The target is a group-specific protein from Bacillales, possibly a single domain of it.

Target sequence: MIPANIKVQIDEKALKQYIHEQLEQQIQHECLLVDVIKLAILLSMSQRFIEEEFLQDPRVRQFEVRKNKKRWYWYKETTEVIKQIIEDEWNK

Starting nanobody, numbered sequentially along the chain: EVQLVESGGGLVQAGGSLGLSCSASGLISSYNIMGWYRQAPGKQREFVARINSGGYPYYADTVKGRFTISRDNAKNTVYLQMNSLKPEDTAVYYCSSLLSSGTFYWGQGTLVTVSS

This is the structural model for those sequences.
Amino acid sequence: MIPANIKVQIDEKALKQYIHEQLEQQIQHECLLVDVIKLAILLSMSQRFIEEEFLQDPRVRQFEVRKNKKRWYWYKETTEVIKQIIEDEWNK
Amino acid sequence: EVQLVESGGGLVQAGGSLGLSCSASGLISSYNIMGWYRQAPGKQREFVARINSGGYPYYADTVKGRFTISRDNAKNTVYLQMNSLKPEDTAVYYCSSLLSSGTFYWGQGTLVTVSS
């Protein structure tokens, strides 16, 4: 039988620490390189759109790595520069 | 739904210039890619130029240095300035818009004829 008046107290500091720890673990599993498919998923955009919107832009293309006829992009640098392009050029 | 309407087509002598425009209307995304394709009689439709949301252009090799694409986001309009026109540039020119979803729209086309 469950008591009628159970109080659950959440330590906000402990919750924030738990969230930070989960984010840090997720960051440690992030890829060093991403392909076009993964990048489209990360951006919630179609592959054709990111190809034509971002991947031909020299600011992004500088982080392209080619191996065995496949294109890869440095994850951190590419996502950072795409974010900057969006901040500077979208919604203006 | 997006509707695209081209204008500016016509007859021009070789070596001449012509400007095309395309107005977009309807449910328009502020971050679309606009562009131009062309189709000559009996040939496949081919890419001419595109311009991304930030105004970065990209051209087919056959038109580099002669054609200039630009856009006015406030008017939802894309332009194609065609200089040094050749008879092989004769085609129906189609405006295009690509949304971030991958949805692609075409205009009805405008005829450009370059006489020798």
């Amino acid at each position: 039988m469950i008591p009628a008046n159970i109080k659950v107290q959440i330590d906000e500091k402990a919750l924030k620490q738990y969230i930070h720890e989960q984010l840090e673990q997720q960051i440690q599993h992030e890829c060093l390189l991403v392909d076009v498919i993964k990048l489209a998923i990360l951006l919630s955009m179609s592959q054709r759109f990111i190809e034509e919107e971002f991947l031909q832009d020299p600011r992004v293309r500088q982080f392209e790595v080619r191996k065995n006829k496949k294109r890869w992009y440095w994850y951190k640098e590419t996502t950072e520069v795409i974010k900057q392009i969006i901040e500077d050029e979208w919604n203006k | 739904e997006v509707q695209l309407v081209e204008s500016g087509g016509g007859l021009v002598q070789a070596g001449g210039s012509l400007g095309l425009s395309c107005s977009a209307s309807g449910l328009i995304s502020s971050y679309n890619i606009m562009g131009w394709y062309r189709q000559a009689p009996g040939k496949q439709r081919e890419f001419v130029a595109r311009i991304n949301s930030g105004g970065y252009p990209y051209y087919a090799d056959t038109v580099k240095g002669r054609f200039t694409i630009s856009r006015d986001n406030a008017k939802n309009t894309v332009y194609l300035q065609m200089n040094s026109l050749k008879p092989e540039d004769t085609a129906v020119y189609y405006c295009s818009s690509l949304l971030s979803s991958g949805t692609f729209y075409w205009g009805q086309g405008t005829l450009v004829t370059v006489s020798s």

Each effect rests on a model's assessment of the interface, so structures and outcomes alike were computed, not measured.

The first variant carried S100W in the nanobody's CDR3, where Ser100 lay against target Phe49 and shared a backbone hydrogen bond with target Ser46. The substitution was expected to reduce affinity, and the starting design remained the parent sequence. The model could not place the variant reliably, perhaps because an indole is too large where the two backbones approach so closely.

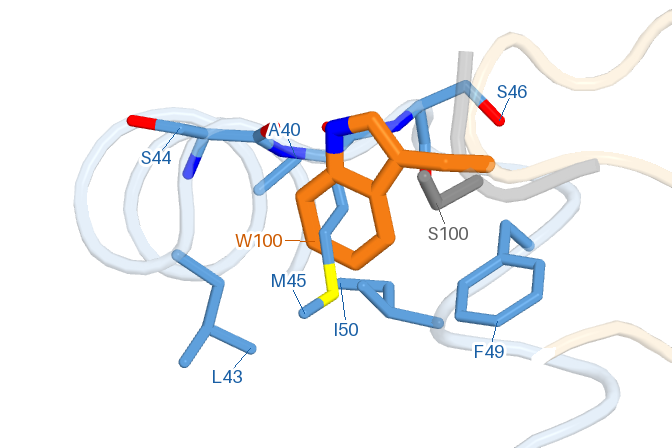
S100W, laid onto the parent's pose near target Met45, Ser46 and Phe49, with the old side chain gray, the new one orange and target residues blue. Only one of the repeated predictions is pictured each time, with dashes for its possible hydrogen bonds; only those that persist from model to model count as bonds in the text.

Y31F in CDR1 was paired with S53R in CDR2. Tyr31 had rested on target Trp90, while Ser53 hydrogen-bonded to target Glu53 through both backbone and side chain. Predicted binding was reduced, and the pair was dropped. No dependable binding mode emerged. Arginine may have been too long to reproduce serine's short-range bonds, although the loss cannot be assigned to either substitution.

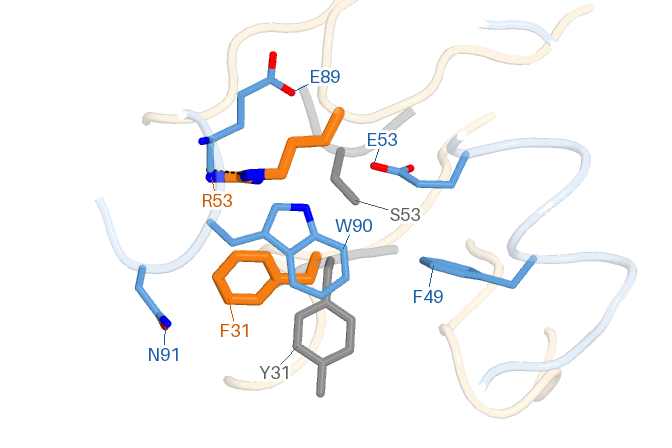
Y31F and S53R, with target Phe49, Glu53 and Trp90.

I33V removed one carbon from a CDR1 side chain that sat against target Phe49, Glu52 and Glu53. This was predicted to stabilize the complex, and the variant became the parent sequence. Val33 kept the same neighbours, while the nanobody gained hydrogen bonds from Arg50 to target Gln56 and from Asn52 to target Asp57, and its Leu98 reached target Glu52. The smaller side chain probably let the surrounding residues settle closer to the target.

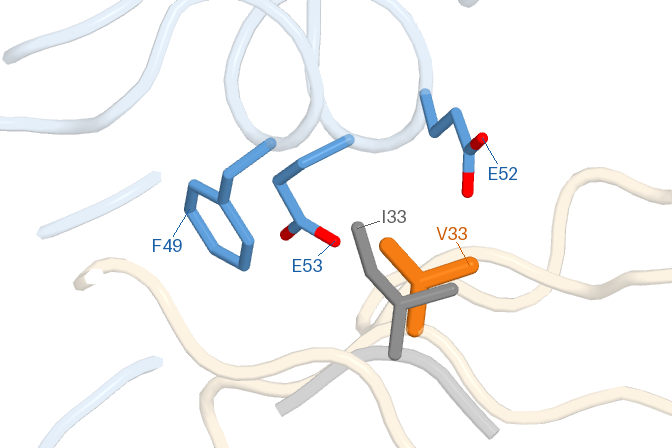
I33V beside target Phe49, Glu52 and Glu53.

Next came G54H and Y56R, both in CDR2. Gly54 had only grazed target Glu53 and Glu89, whereas Tyr56 lay across target Gln56, Asp57 and Pro58. Together they were expected to hurt badly, and neither was kept. The binding geometry became uncertain, leaving no contacts to explain the loss. Acidic neighbours were evidently not enough to make this pair of side chains suitable.

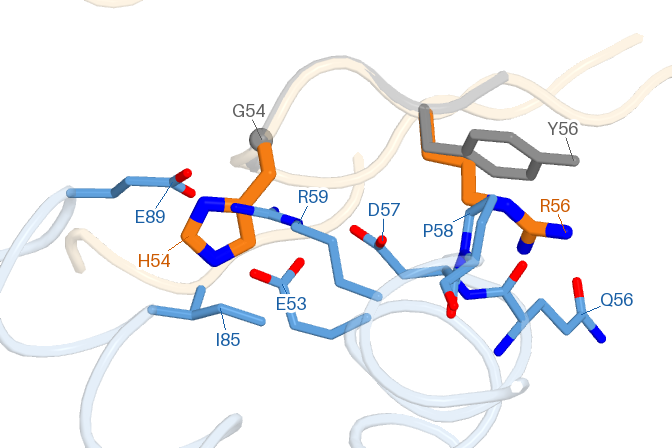
G54H and Y56R, laid onto the parent's pose near target Glu53, Asp57, Pro58 and Glu89.

S53T and Y58H altered the CDR2 serine bonded to target Glu53 and a tyrosine that just brushed target Gln56. Predicted binding was essentially unchanged, so the parent sequence stood. Thr53 preserved the bonds to Glu53 and added contact with target Trp90, while His58 stayed peripheral. Retaining a small hydroxyl side chain probably made the exchange at nanobody position 53 tolerable.

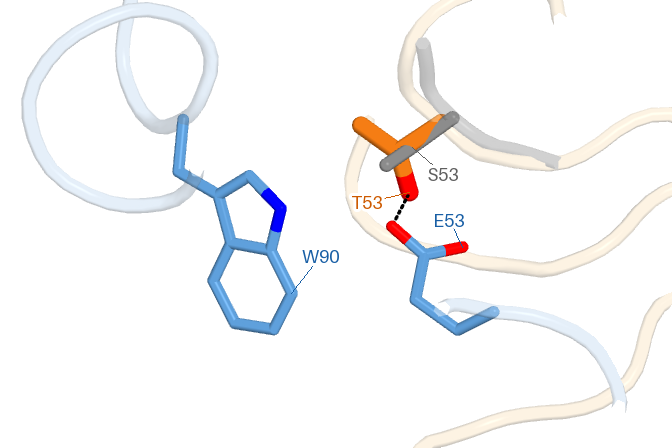
S53T with target Glu53 and Trp90.

Another variant combined Y31R with Y58W, replacing the nanobody tyrosine on target Trp90 and the one at the fringe near target Gln56. It was predicted to destabilize the complex severely and was set aside. Without a trustworthy structure, the cause remained open: either the new charge at position 31 or the added bulk at 58 could have been responsible.

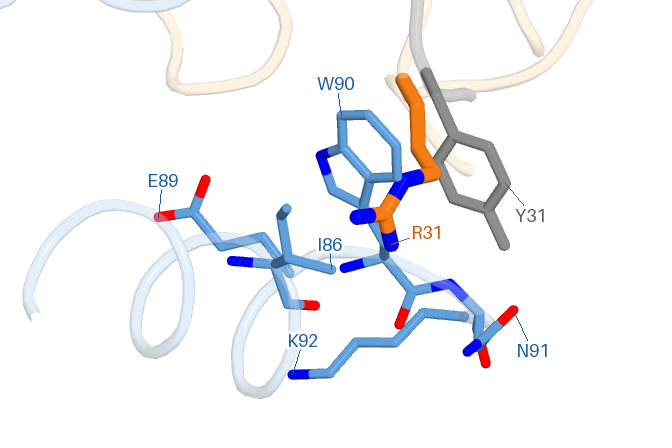
Y31R, laid onto the parent's pose near target Glu89, Trp90 and Lys92.

Y56M and S100P were then introduced together. Nanobody Tyr56 covered target Gln56, Asp57 and Pro58, and Ser100 touched target Met45 and Phe49 while bonding to the Ser46 backbone. The pair was expected to enhance affinity, and both substitutions entered the parent sequence. Met56 retained target Gln56 and Asp57, and Pro100 retained Phe49 and the backbone bond, which proline can accept through its carbonyl. Nanobody Ser53 gained a hydrogen bond to target Trp90, though the bonds from Arg50 to target Gln56 and Asn52 to target Asp57 disappeared. Proline may have stiffened CDR3 in a useful shape, but its contribution was not isolated.

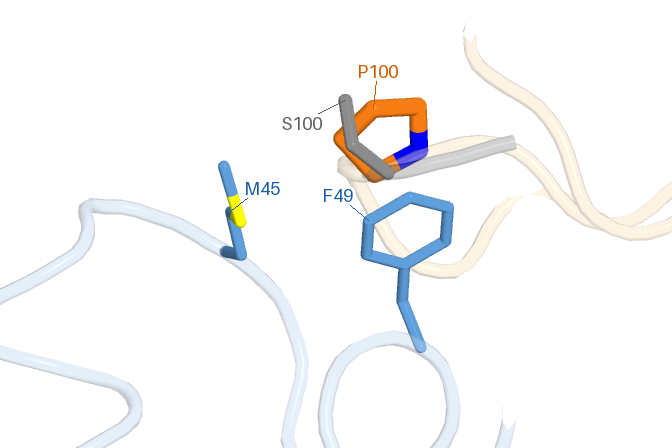
S100P next to target Met45 and Phe49.

Further along CDR3, S101N and G102N replaced a serine that skimmed target Ser46 and a glycine whose backbone hydrogen-bonded to it. Predicted binding was reduced, and the parent sequence was retained. Asn101 remained marginal, and Asn102 leaned on target Ser46 without the hydrogen bond. Glycine may have allowed a backbone conformation that asparagine held less readily.

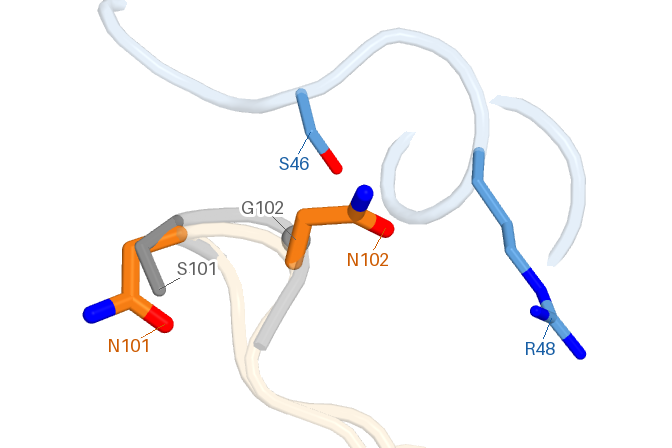
S101N and G102N near target Ser46 and Arg48.

R50E reversed the charge of a CDR2 residue lying against target Glu52. The substitution was expected to reduce affinity sharply and was not carried forward. The model found no convincing arrangement of the two proteins. A likely reason is that a long, positive side chain suited to this acidic spot had been replaced by a shorter one that repelled it.

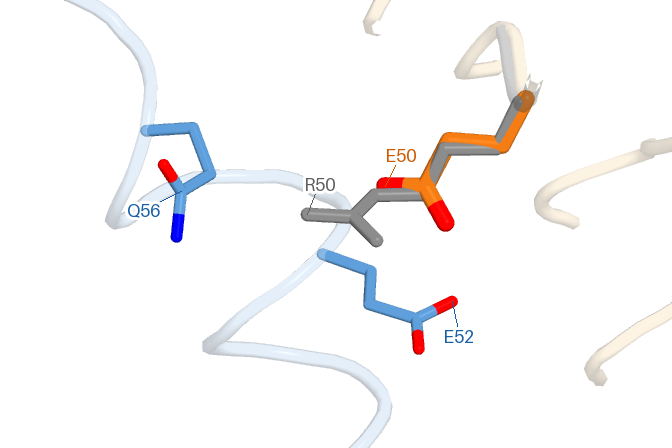
R50E, laid onto the parent's pose beside target Glu52 and Gln56.

G54W put the largest side chain at a CDR2 position where glycine had scarcely reached target Glu53 and Glu89. It was expected to help, and this variant became the parent sequence. Trp54 spread over target Glu53, Phe54, Asp57, Ile85 and Glu89. The indole apparently filled unused space, burying the hydrophobic Phe54 and Ile85 while lying along the acidic side chains around them.

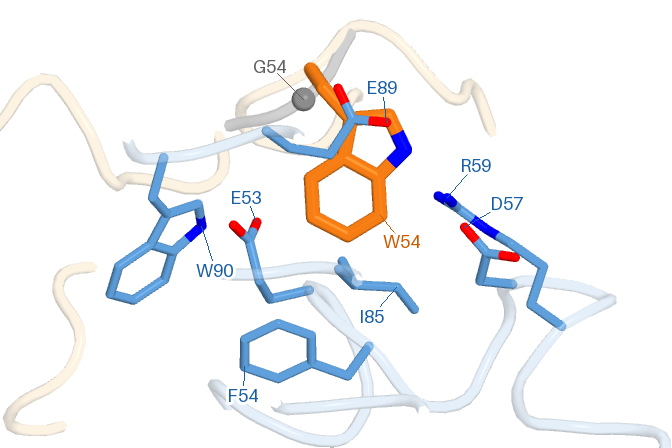
G54W among target Glu53, Phe54, Asp57, Ile85 and Glu89.

At the adjacent nanobody position, S53I replaced the serine hydrogen-bonded to target Glu53. Predicted binding was greatly reduced, so serine stayed. The variant could not be positioned with any certainty. Isoleucine is branched like the tolerated threonine but is larger and has no hydroxyl, which suggests that this site needed a compact hydrogen-bond donor facing the carboxylate.

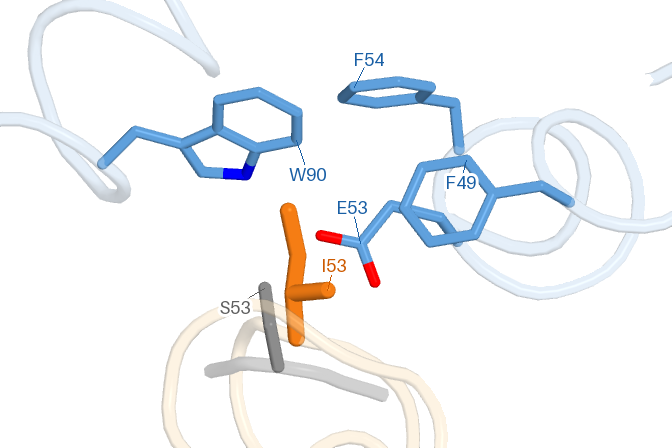
S53I, laid onto the parent's pose near target Phe49, Glu53 and Trp90.

Y31S and F104E exchanged two aromatic nanobody residues. Tyr31 had lain on target Trp90 and hydrogen-bonded to its backbone, and Phe104 in CDR3 had rested against target Arg48. The combination was predicted to stabilize the complex and was adopted as the parent sequence. Glu104 formed a salt bridge with Arg48, and Ser31 still touched Trp90 without the hydrogen bond. Nanobody Leu98 lost its contact with target Glu52. The new charge pair is an attractive explanation, although neither substitution was tested alone.

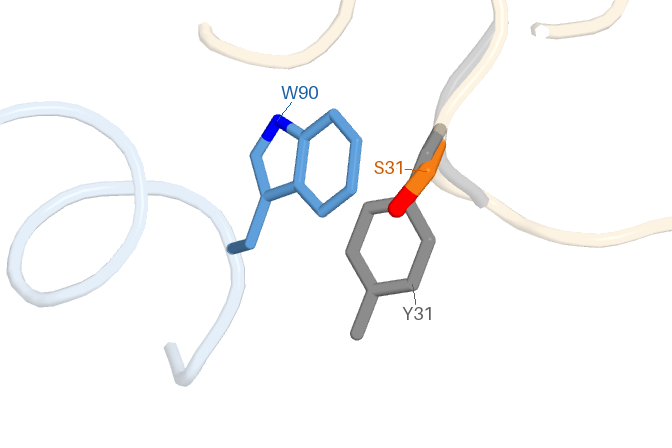
Y31S beside target Trp90.

N52H changed a CDR2 asparagine that nestled against target Glu53 and hydrogen-bonded to its backbone. This was expected to hurt considerably, and Asn52 was kept. Yet His52 bonded to the backbones of target Glu52 and Glu53, while nanobody Arg50 gained a salt bridge to Glu52 and Leu98 touched that residue again. These contacts did not explain the loss, a reminder that added bonds need not mean a more favorable prediction.

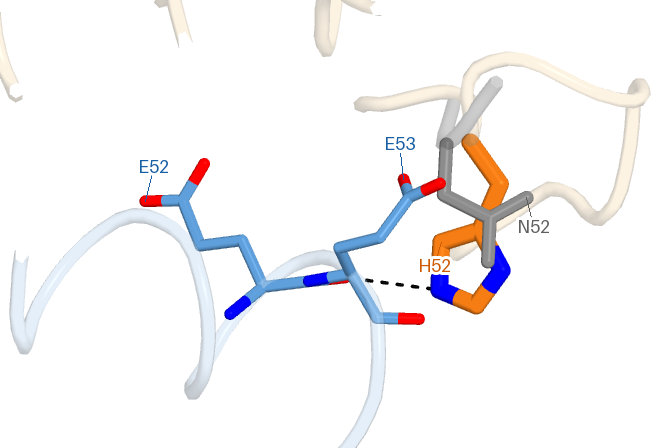
N52H with target Glu52 and Glu53.

W54K was combined with S101H. Nanobody Trp54 had covered the target patch around Phe54 and Ile85, while Ser101 made only glancing contact with target Ser46. A large reduction in affinity was expected, and the variant was discarded. Lys54 made a salt bridge with target Asp57 and a hydrogen bond to the Glu53 backbone, and nanobody Arg50 paired with target Glu52. However, the lysine gave up target Phe54 and Ile85 and brought its charge close to target Arg59. Since His101 remained marginal, lost hydrophobic burial and charge repulsion were the likelier causes.

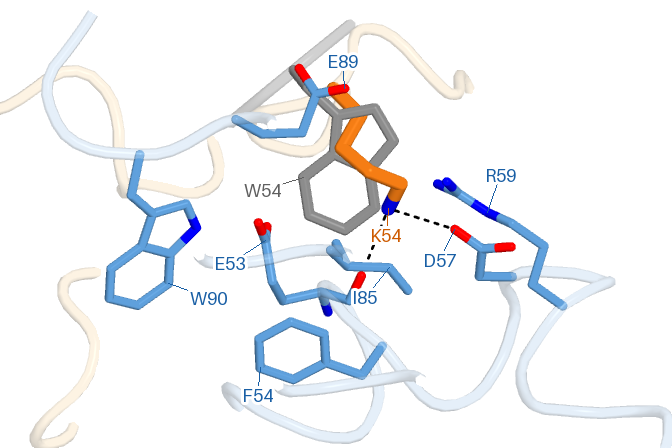
W54K amid target Phe54, Asp57, Arg59, Ile85 and Glu89.

S31T added a methyl group to the CDR1 serine touching target Trp90. It was expected neither to help nor to hurt appreciably, and the parent sequence kept serine. Thr31 made the same contact, so the methyl seemed to find little more to bury.

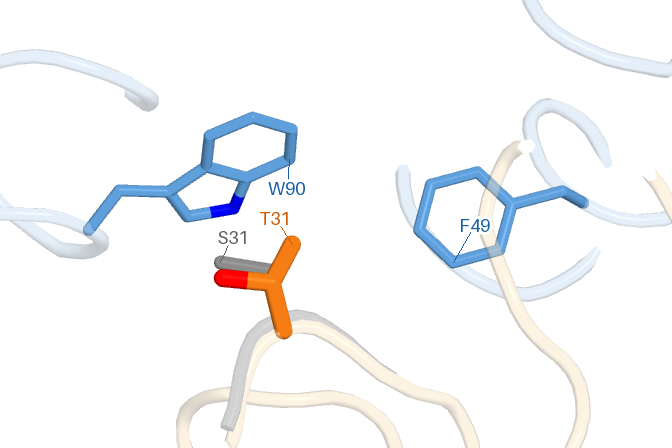
S31T near target Phe49 and Trp90.

M56S shortened the CDR2 methionine that lay against target Asp57. Predicted binding was about the same, and Met56 remained. Ser56 had no persistent contact with the target, implying that the methionine's contact contributed little in this parent sequence.

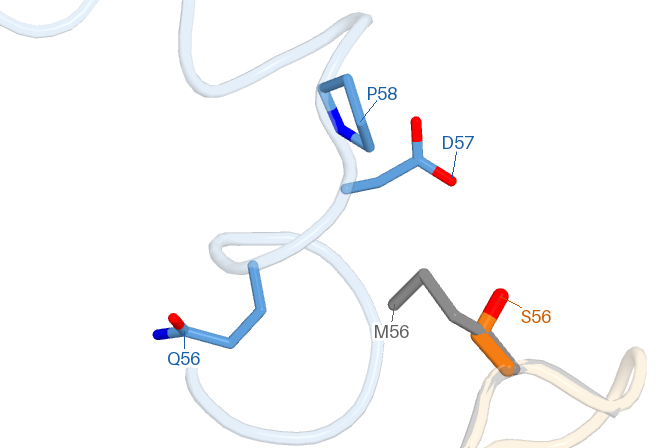
M56S near target Gln56, Asp57 and Pro58.

N32W and P100F placed aromatic rings in CDR1 and CDR3. Asn32 had lightly touched target Phe49 and Glu53, and Pro100 sat on Phe49 with its backbone bonded to target Ser46. The pair was predicted to destabilize the complex strongly and was not retained. No reliable complex was obtained. Crowding at nanobody position 100 would agree with the earlier S100W result, though Trp32 may also have interfered.

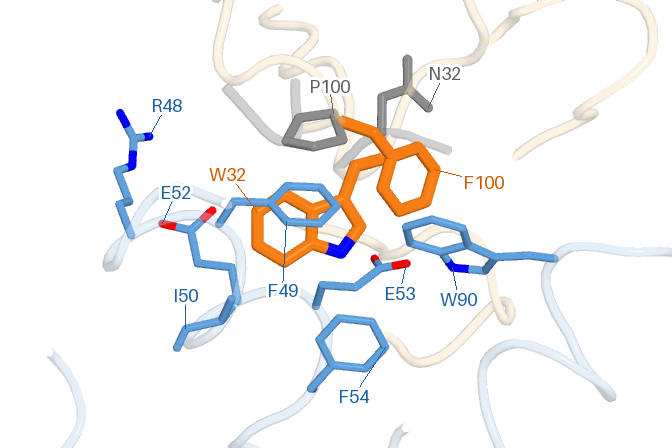
N32W and P100F, laid onto the parent's pose around target Arg48, Phe49 and Glu53.

R50I exchanged the nanobody arginine against target Glu52 for a branched hydrophobic residue. Predicted binding fell steeply, and Arg50 was retained. As with glutamate here, the model could not settle on a binding mode. Because a neutral replacement also fared poorly, repulsion alone seemed an incomplete account of R50E; arginine's reach, positive charge or both probably mattered.

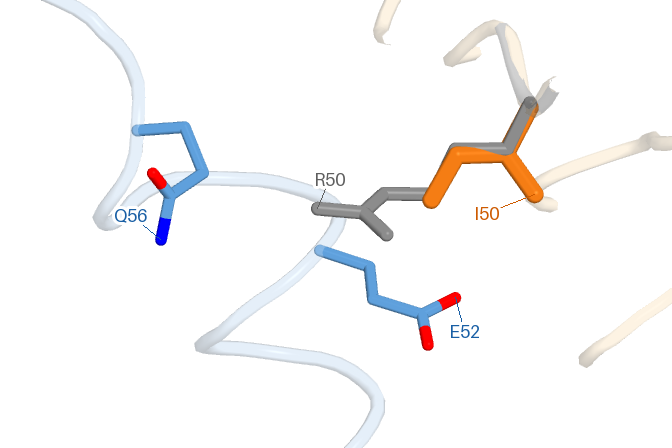
R50I, laid onto the parent's pose beside target Glu52 and Gln56.

N32G removed the CDR1 side chain that brushed target Phe49 and Glu53. Predicted binding was effectively unchanged, leaving the parent sequence in place. Gly32 stayed just within reach of Phe49, while nanobody Met56 gained contact with target Pro58 and Ser31 lost contact with target Trp90. The asparagine side chain appeared dispensable.

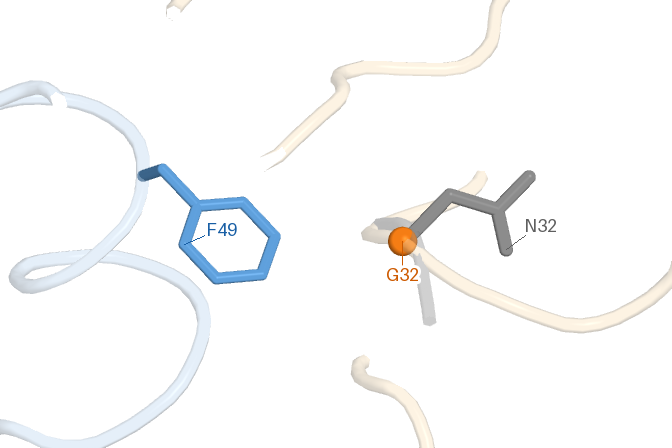
N32G beside target Phe49.

The best design overall carried Y31S, I33V, G54W, Y56M, S100P and F104E. Its interface was modelled with confidence, and its predicted binding was much improved over the start.

Final sequence: EVQLVESGGGLVQAGGSLGLSCSASGLISSSNVMGWYRQAPGKQREFVARINSWGMPYYADTVKGRFTISRDNAKNTVYLQMNSLKPEDTAVYYCSSLLPSGTEYWGQGTLVTVSS

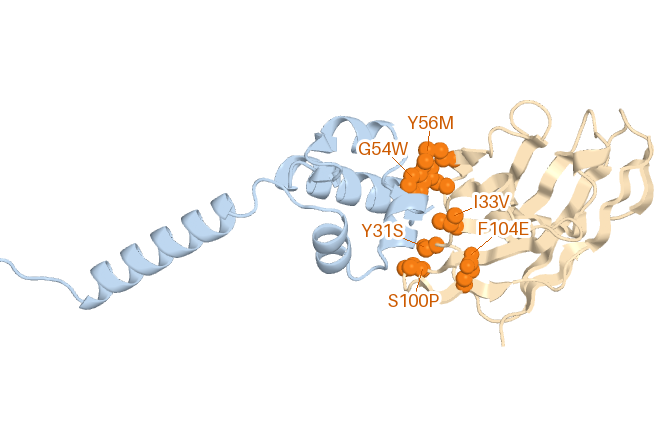
The final complex, with the target pale blue, the nanobody pale orange and side chains that differ from the start shown as orange spheres.

The predictions favored a binder that gripped the target's helical stretch from Arg48 to Phe54 and extended toward Ile85 and Trp90. In CDR2, that meant a long, positive Arg50 against target Glu52, Asn52 on the target Glu53 backbone, a small hydroxyl residue at position 53 for the Glu53 side chain, and a broad aromatic Trp54 over target Phe54 and Ile85. Target Phe49 suited compact nonpolar partners, supplied by nanobody Val33, Leu98 and Pro100, with backbone bonds from positions 100 and 102 to target Ser46. Target Arg48 was met by a hydrogen bond from framework Tyr37 and a salt bridge from Glu104. Nanobody positions 31, 32 and 56 tolerated small residues.

The predictions disfavored replacing nanobody Arg50 with glutamate or isoleucine, Asn52 with histidine, or Ser53 with isoleucine, and putting a large ring at position 100. Variants that altered Gly102 or added positive charge at 31, 53, 54 or 56 also fared worse, though always alongside a second substitution. Despite the many acidic residues on this face of the target, the predictions favored close fit and hydrophobic burial over additional basic side chains.